Designing a minibinder for a pentatricopeptide repeat-containing protein

The target is a pentatricopeptide repeat-containing protein from rosids, possibly a single domain of it.

Target sequence: MMESGHFPDAVTYTSLMNGMCREGDALGALAMLGEMEAKGCSPNSCTYNTLLHGLCKGRLLDKAIEFYLMMKVSGIKLETASYATMLRALCREGRVAEAYEVFDYAVGSKSLTDVDAYSTLESTLKWLKRAREQGLAV

Starting binder sequence: SKKEILLNKLIVSILLLEIVRKRMNEFFKSEDYNSEESKELKKRYENLEKEIIEEIQKILKDLEEVAKEEEEQ

A model of the two together, with the target as the first chain:
Amino acid sequence: MMESGHFPDAVTYTSLMNGMCREGDALGALAMLGEMEAKGCSPNSCTYNTLLHGLCKGRLLDKAIEFYLMMKVSGIKLETASYATMLRALCREGRVAEAYEVFDYAVGSKSLTDVDAYSTLESTLKWLKRAREQGLAV
Amino acid sequence: SKKEILLNKLIVSILLLEIVRKRMNEFFKSEDYNSEESKELKKRYENLEKEIIEEIQKILKDLEEVAKEEEEQ
């Protein structure tokens, strides 16, 4: 399959990180980012957004916030889905003021268009509705 | 507890309502929102606001039922 792959490319690293996150090893996926850079493979926007999603789903919210702040300072664009994931994670853990601040900054800085802002809010409401209907709010 | 879960959902729903209302107020004040695309987005935000209000009402009903169940025990 990979005939000349002495070093995995960015797509391969990102896929491995995603797999690690799905298995509950978001910290291992974060360490993989360091290996990726050390091997001279530059992470791309997809890599960073995948890791942010994994940190949120892995309930490593303090790490996710630190990672979000690093992405923001570095000028790395968050996908609309990443904002939705962060908003839900912050709300799930009762950090409502921080959820508001992240969203307000995203809209004020034009990181989200008004259409994308609508999509983010709609997806968060759908998540909330599903949790109520299933009776499995956690 | 079931009550604590419902209270958290209520708080999140109120946050969503506040954000939606803030966006509607800021987004729809501009003269640039007269196109057909802008009118459709305005309608979507208005529908979203209504859905959030309905969700809050449902959560409040659920809280009332939980309170009754706890008194009966």
């Amino acid at each position: 399959m990979m005939e000349s792959g002495h070093f995995p490319d960015a797509v391969t690293y990102t896929s491995l990180m995603n797999g690690m996150c799905r298995e509950g090893d978001a910290l291992g996926a974060l360490a993989m980012l360091g290996e990726m850079e050390a091997k001279g493979c530059s992470p791309n926007s997809c890599t960073y957004n995948t890791l942010l999603h994994g940190l949120c789903k892995g309930r490593l919210l303090d790490k996710a916030i630190e990672f979000y702040l690093m992405m923001k300072v570095s000028g790395i664009k968050l996908e609309t889905a990443s904002y939705a994931t962060m908003l839900r994670a912050l709300c799930r853990e009762g950090r409502v003021a921080e959820a508001y601040e992240v969203f307000d900054y995203a809209v004020g800085s034009k990181s989200l268009t008004d259409v994308d802002a609508y999509s983010t809010l709609e997806s968060t409401l759908k998540w909330l509705k599903r949790a109520r209907e299933q009776g499995l709010a956690v | 507890s079931k009550k604590e879960i419902l209270l958290n959902k209520l708080i999140v729903s109120i946050l969503l309502l506040e954000i939606v209302r803030k966006r509607m107020n800021e987004f729809f004040k501009s003269e640039d929102y007269n196109s057909e695309e802008s009118k459709e987005l305005k309608k979507r935000y208005e529908n979203l606001e209504k859905e959030i209000i309905e969700e809050i009402q449902k959560i409040l009903k659920d809280l009332e039922e939980v309170a009754k169940e706890e008194e009966e025990q």

All structures and binding outcomes here are computed, not measured, so experiments might tell a different story.

Design 1. Q: With the starting binder as the template, meaning the best design so far, what is the predicted binding outcome of R23G? A: A large reduction. Arg23, on the binder's first helix, lies against the target's Val107 and forms a salt bridge with its Asp114. With glycine there, the model finds no reliable bound arrangement. Glycine can make neither contact, and its flexibility may also weaken the helix.

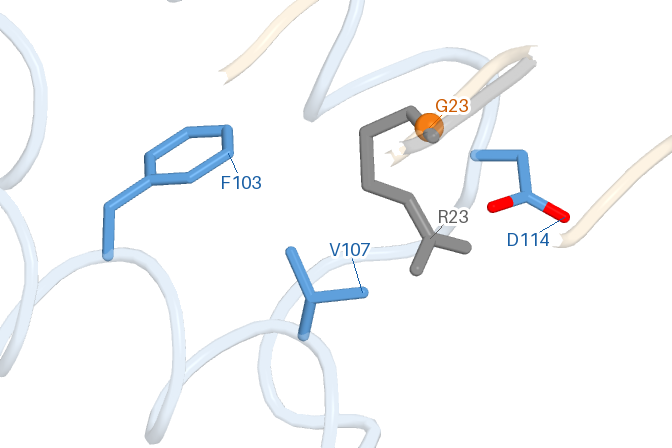
R23G near the target's Phe103, Val107 and Asp114, with the old side chain in gray, the new one in orange and target residues in blue. The close-ups each come from a single predicted structure, whose polar contacts are dashed; the discussion ignores those that don't recur across predictions.

Design 2. Q: How should K58E rank against the template in predicted binding? A: About level with it. Lys58, on the binder's second helix, rests against the target's Arg132, bringing positive charges close together. Glutamate removes that pairing and keeps the contact, but forms no salt bridge. The repulsion apparently costs little, and the template stays as it is.

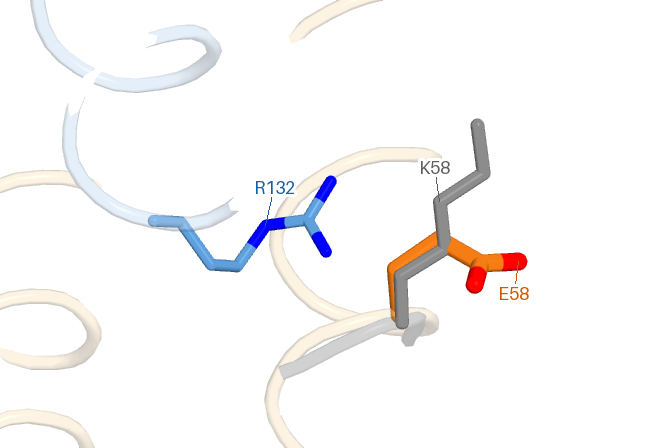
K58E beside the target's Arg132.

Design 3. Q: Is K22S+L48P predicted to hold the target more tightly? A: Seemingly not; its grip loosens greatly. The binder's Lys22 hydrogen-bonds to the target's Tyr100 and pairs with Asp104, while Leu48 on the second helix nestles among the target's Tyr118, Leu121, Glu122 and Leu125. The variant has no dependable placement. Serine is short and uncharged, and proline disrupts helices, so either mutation could be responsible.

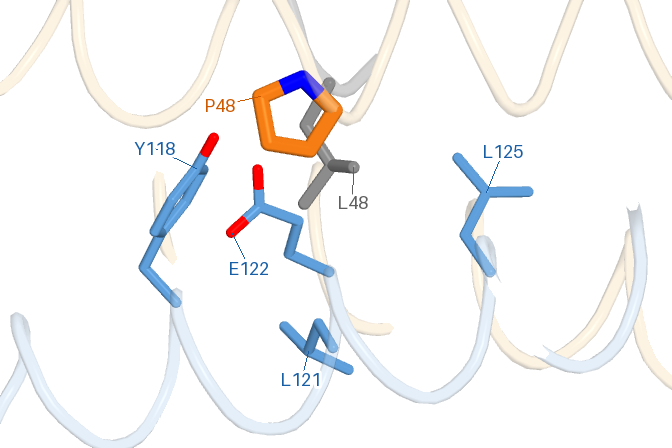
L48P among the target's Tyr118, Leu121, Glu122 and Leu125.

Design 4. Q: What does L41P do to predicted affinity? A: It lowers it sharply. Leu41, on the binder's second helix, covers the target's Asp114, Val115 and Tyr118, and the proline variant cannot be placed with confidence. Proline offers less hydrophobic surface and lacks the backbone hydrogen needed for helical bonding, so both packing and helix shape may suffer.

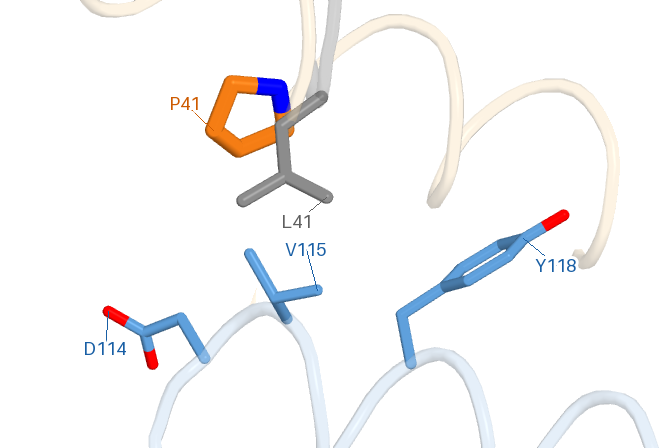
L41P next to the target's Asp114, Val115 and Tyr118.

Design 5. Q: Would K9W+L16T tighten or loosen the modelled grip? A: Loosen it, by a lot. On the binder's first helix, Lys9 runs along the target's Leu128, Ala131 and Arg132 and hydrogen-bonds to the Ala131 backbone, while Leu16 sits against the target's Thr124 and Leu125. No convincing complex emerges. Tryptophan may be too bulky, or threonine too small and polar, but the pair cannot tell us which.

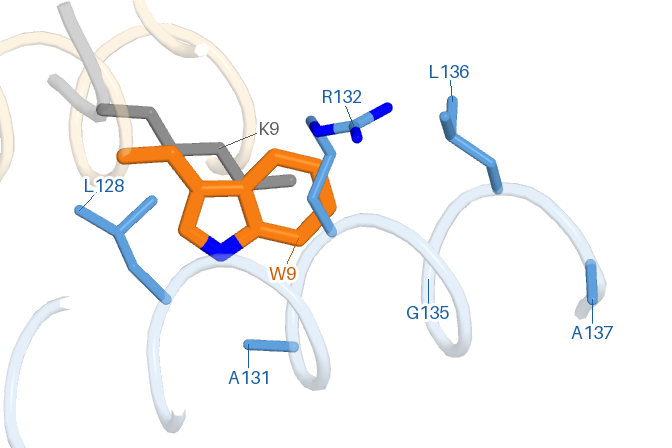
K9W near the target's Leu128, Ala131 and Arg132.

Design 6. Q: What binding outcome is expected from Y45E+E51K? A: A steep reduction. On the binder's second helix, Tyr45 leans on the target's Tyr118 and makes hydrogen bonds involving the backbone at Asp114 and Tyr118. The binder's Glu51 forms a salt bridge with the target's Lys129. The variant's position is uncertain, plausibly because it both removes a ring and turns an attraction into a repulsion.

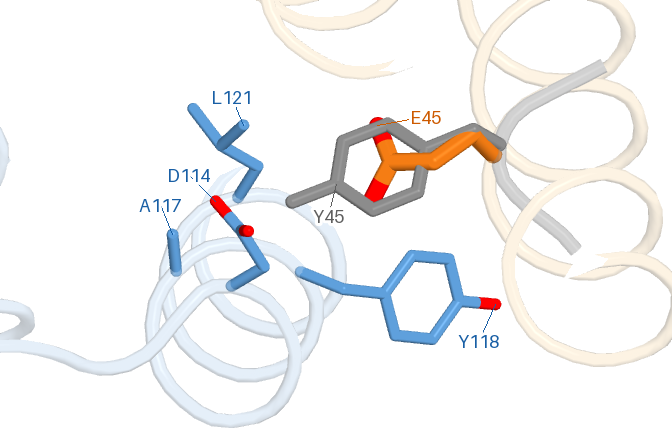
Y45E near the target's Asp114, Ala117, Tyr118 and Leu121.

Design 7. Q: Where should V12H rank against the template in computed binding? A: Far below it. Val12, on the binder's first helix, fits against the target's Cys91 and Leu128. Histidine leaves the model without a trustworthy complex, suggesting that a larger, more polar ring is poorly suited to this hydrophobic spot.

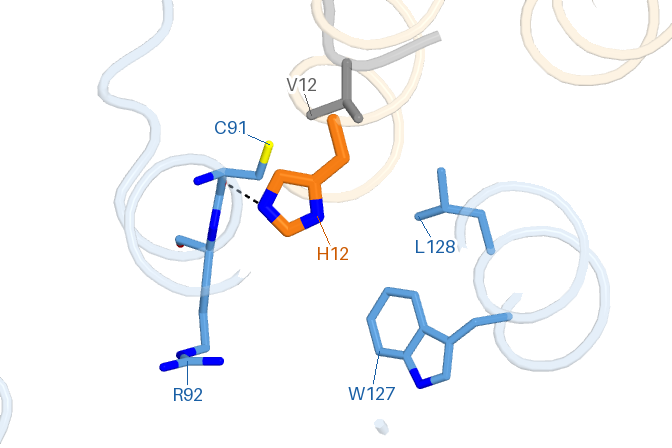
V12H among the target's Cys91, Arg92, Trp127 and Leu128.

Design 8. Q: Does Y45W hold on more tightly in the model? A: Seemingly not; its grip is much weaker. The binder's Tyr45 combines packing against the target's Tyr118 with backbone hydrogen bonds, and tryptophan yields no reliable placement. As a lone mutation, this shows that being aromatic is not enough. Tyrosine's size, its hydroxyl or both probably matter.

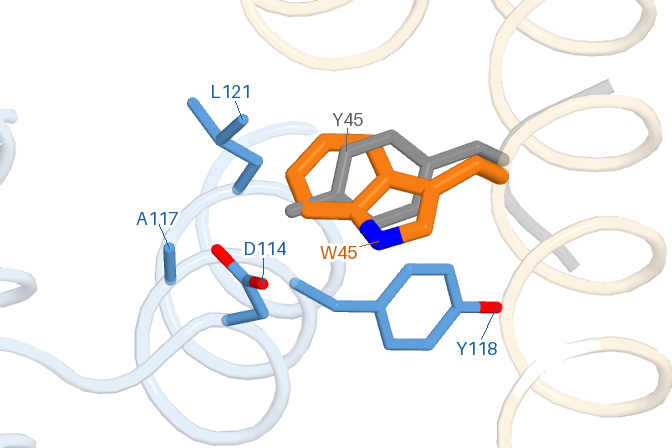
Y45W beside the target's Asp114, Ala117, Tyr118 and Leu121.

Design 9. Q: What is L48I expected to do to affinity? A: Lower it. Isoleucine touches the same target residues as the binder's Leu48: Tyr118, Leu121, Glu122 and Leu125. Elsewhere, the binder's Glu55 loses contact with Leu125, while its Leu15, Glu18 and Ile59 gain contacts with the target's Cys91, Tyr100 and Arg132, respectively. These shifts do not readily explain the drop, though isoleucine's branch near the backbone may fit less comfortably.

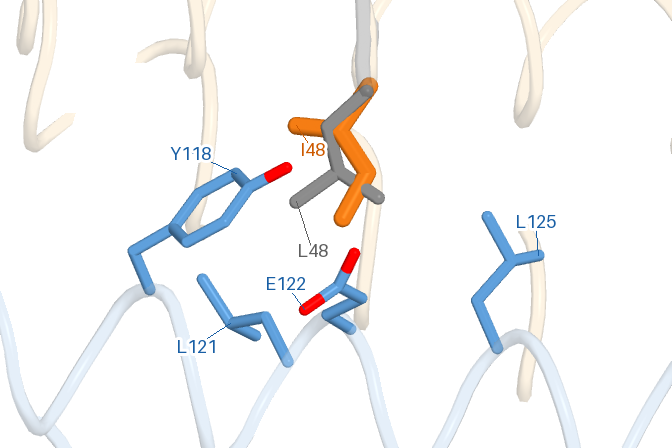
L48I among the target's Tyr118, Leu121, Glu122 and Leu125.

Design 10. Q: Would L15N+R23Q tighten or loosen the predicted grip? A: Loosen it severely. On the binder's first helix, Leu15 rests on the target's Val96 and Tyr100, and Arg23 pairs with the target's Asp114. The model cannot settle on a bound arrangement. Asparagine brings a polar group to a hydrophobic patch, and glutamine cannot form the salt bridge. This echoes R23G, although the mutations' separate effects are unknown.

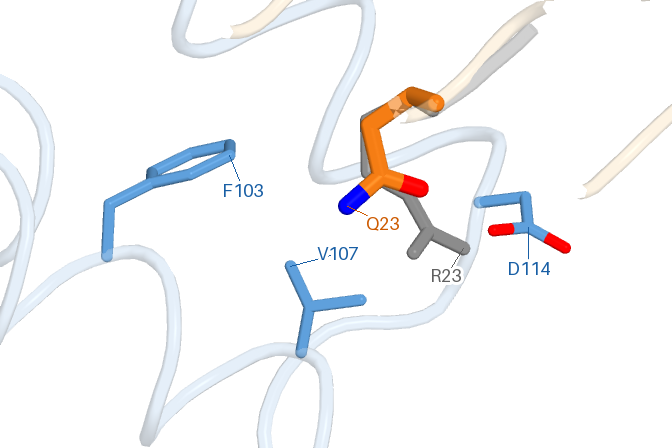
R23Q near the target's Phe103, Val107 and Asp114.

Design 11. Q: What is the modelled binding outcome of Y45S+I52L? A: A major reduction. On the binder's second helix, Tyr45 meets the target's Tyr118 and Ile52 meets its Leu125. The variant has no credible placement. Serine retains a hydroxyl but lacks tyrosine's reach and ring, making it the likelier cause, though the milder change to leucine cannot be cleared.

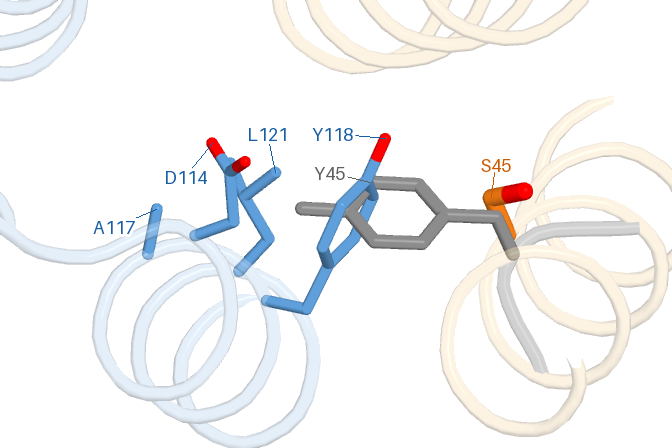
Y45S near the target's Asp114, Ala117, Tyr118 and Leu121.

Design 12. Q: How should I5N+N8Q rank against the template in predicted binding? A: Above it. Early in the binder's first helix, Ile5 lies against the target's Ala137, which asparagine only grazes. The binder's Asn8 skims the target's Cys91, Arg92 and Gly94, whereas the longer glutamine rests on Val138. The binder's Lys22 also gains packing with Tyr100, while its Ile19 eases away from Phe103 and Leu121, and its Leu41 from Val115. Glutamine's reach may help, but neither mutation is tested alone. Both enter the template.

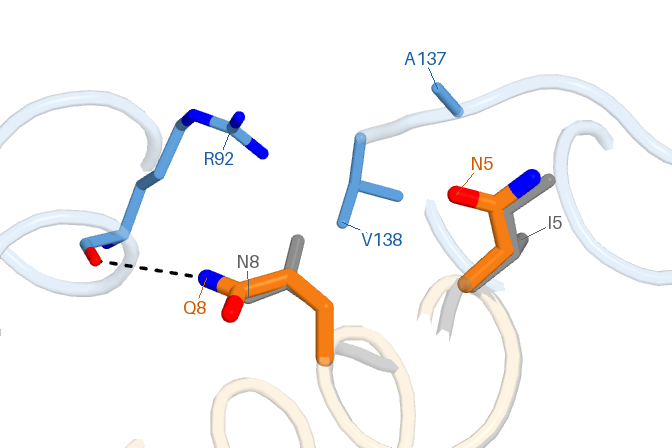
I5N+N8Q near the target's Arg92, Ala137 and Val138.

Design 13. Q: Is R44I expected to hold on more tightly than this new template? A: Seemingly not; its grip loosens drastically. Arg44, on the binder's second helix, lies against the target's Tyr118, and isoleucine gives no dependable complex. Arginine's long, positively charged side chain can drape over an aromatic ring, which a short, branched one may be unable to match.

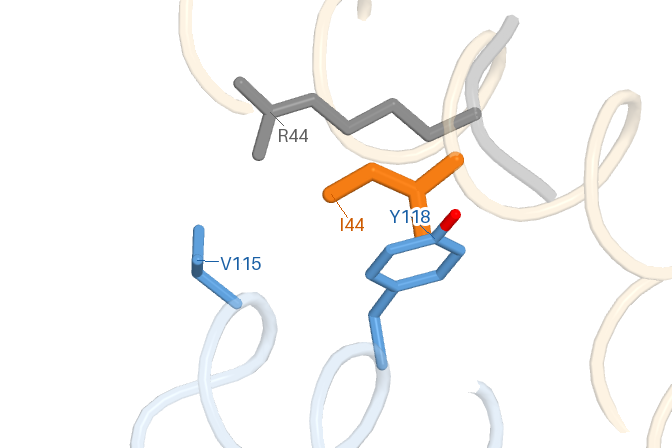
R44I beside the target's Val115 and Tyr118.

Design 14. Q: What does R44Q+Y45S do to computed affinity? A: It lowers it greatly. The binder's Arg44 and Tyr45 both press on the target's Tyr118 in the template, and the variant's placement is unreliable. Shortening both probably leaves that ring poorly covered. This agrees with earlier changes at these positions, without showing whether glutamine alone would be tolerated.

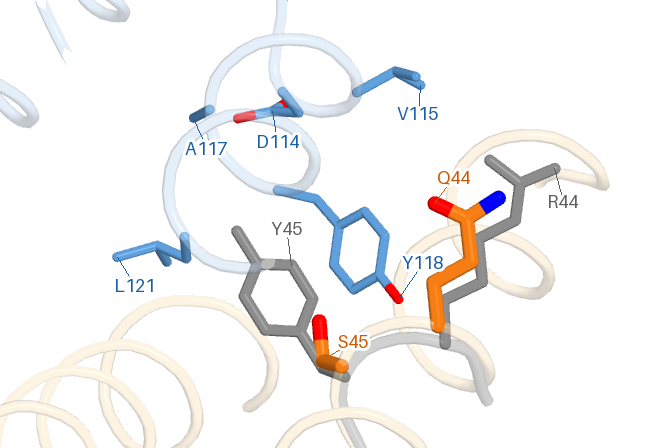
R44Q+Y45S near the target's Asp114, Val115, Tyr118 and Leu121.

Design 15. Q: Would I19L tighten or loosen the modelled grip? A: Tighten it. In the template, Ile19 on the binder's first helix only brushes the target's Leu87, Cys91, Ala99 and Leu121. Leucine settles against the target's Tyr100, Phe103 and Leu121, recovering packing seen in the starting binder, perhaps because it branches farther from the backbone. The binder's Gln8 gains a hydrogen bond to the Cys91 backbone, and its Lys9 and Leu15 gain packing with Leu128 and Tyr100, respectively. Its Lys22 loses packing with Tyr100, as does its Leu48 with Leu125. I19L joins the template.

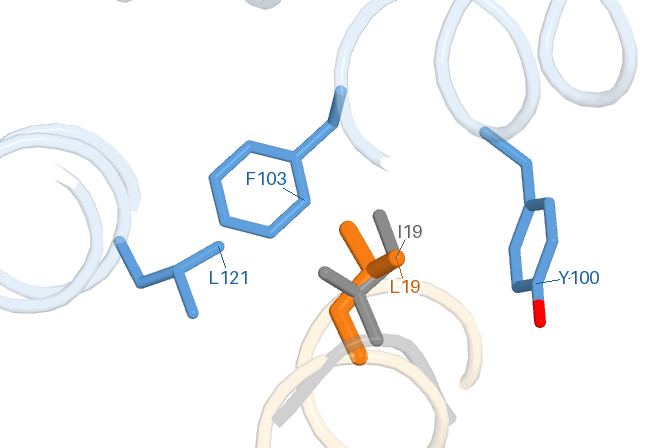
I19L among the target's Tyr100, Phe103 and Leu121.

Design 16. Q: What binding outcome is predicted for L16G? A: A large reduction. Leu16, midway along the binder's first helix, covers the target's Thr124 and Leu125. With glycine, no well-defined complex appears. Removing the side chain probably leaves a hydrophobic gap and makes the helix more flexible.

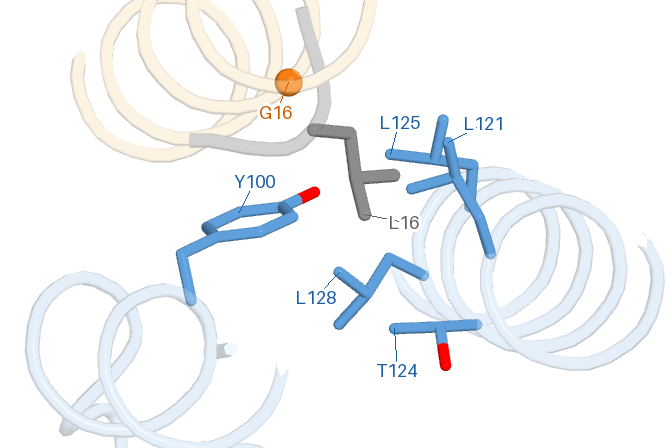
L16G near the target's Leu121, Thr124, Leu125 and Leu128.

Design 17. Q: Where should F27K+K58D rank against the template in expected binding? A: Roughly level with it. Lysine at position 27, on the binder's first helix, keeps phenylalanine's contact with the target's Asp114 and adds a salt bridge. The binder's Asp58 replaces a like-charge pairing with a salt bridge to the target's Arg132, which the binder's Asp62 now also engages. However, the binder's Leu41 loses contact with Tyr118, and its Glu51 loses the bridge to Lys129. Gains and losses may cancel, and neither mutation is kept.

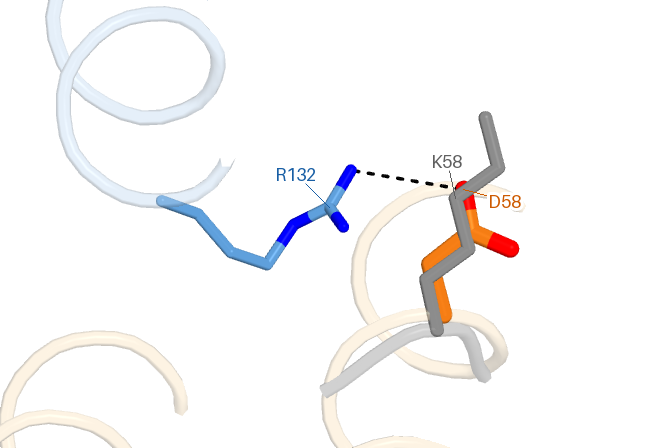
K58D beside the target's Arg132.

Design 18. Q: Does K58F hold the target more tightly in the model? A: Seemingly yes. Like the binder's Lys58, phenylalanine rests against the target's Arg132, but without a competing positive charge. Since the glutamate and aspartate variants bring no clear gain, removing repulsion is unlikely to be the whole explanation. The ring may give arginine's flat, charged end a better surface to lie on. K58F is kept.

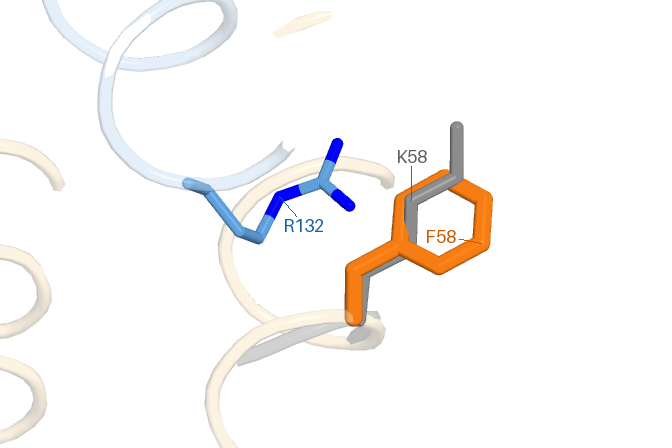
K58F beside the target's Arg132.

The best design overall carries I5N+N8Q+I19L+K58F. It is predicted to bind far better than the starting binder, and its interface is modelled with confidence.

Final binder sequence: SKKENLLQKLIVSILLLELVRKRMNEFFKSEDYNSEESKELKKRYENLEKEIIEEIQFILKDLEEVAKEEEEQ

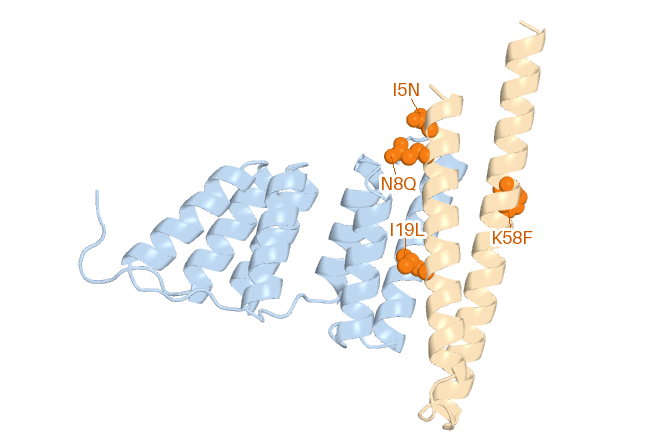
The whole final complex, with the target in pale blue, the binder in pale orange and side chains that differ from the start as orange spheres.

For this target, the predictions favor well-fitted hydrophobic side chains along the binder's first helix: Val12 against the target's Cys91 and Leu128, Leu15 against Val96 and Tyr100, Leu16 against Thr124 and Leu125, and Leu19 against Tyr100, Phe103 and Leu121. On the second helix, they favor keeping Leu41 by the target's Asp114 and Val115, and Arg44, Tyr45 and Leu48 around its Tyr118. Shape appears to matter, since leucine is predicted to outperform isoleucine at both 19 and 48.

Around this core, the predictions favor the binder's Arg23 facing the target's Asp114 and an aromatic Phe58 against the target's Arg132. The binder's Asn5 and Gln8 are favored as a pair near the target's terminal loop. The final model also retains salt bridges from the binder's Lys22 to Asp104 and from its Glu55 to Arg132, though neither is tested alone.

The predictions argue against glycine or proline at helical contact positions, polar groups in hydrophobic patches, and the tested replacements for the binder's Arg44 and Tyr45. They also caution against assuming that an added salt bridge will raise predicted affinity.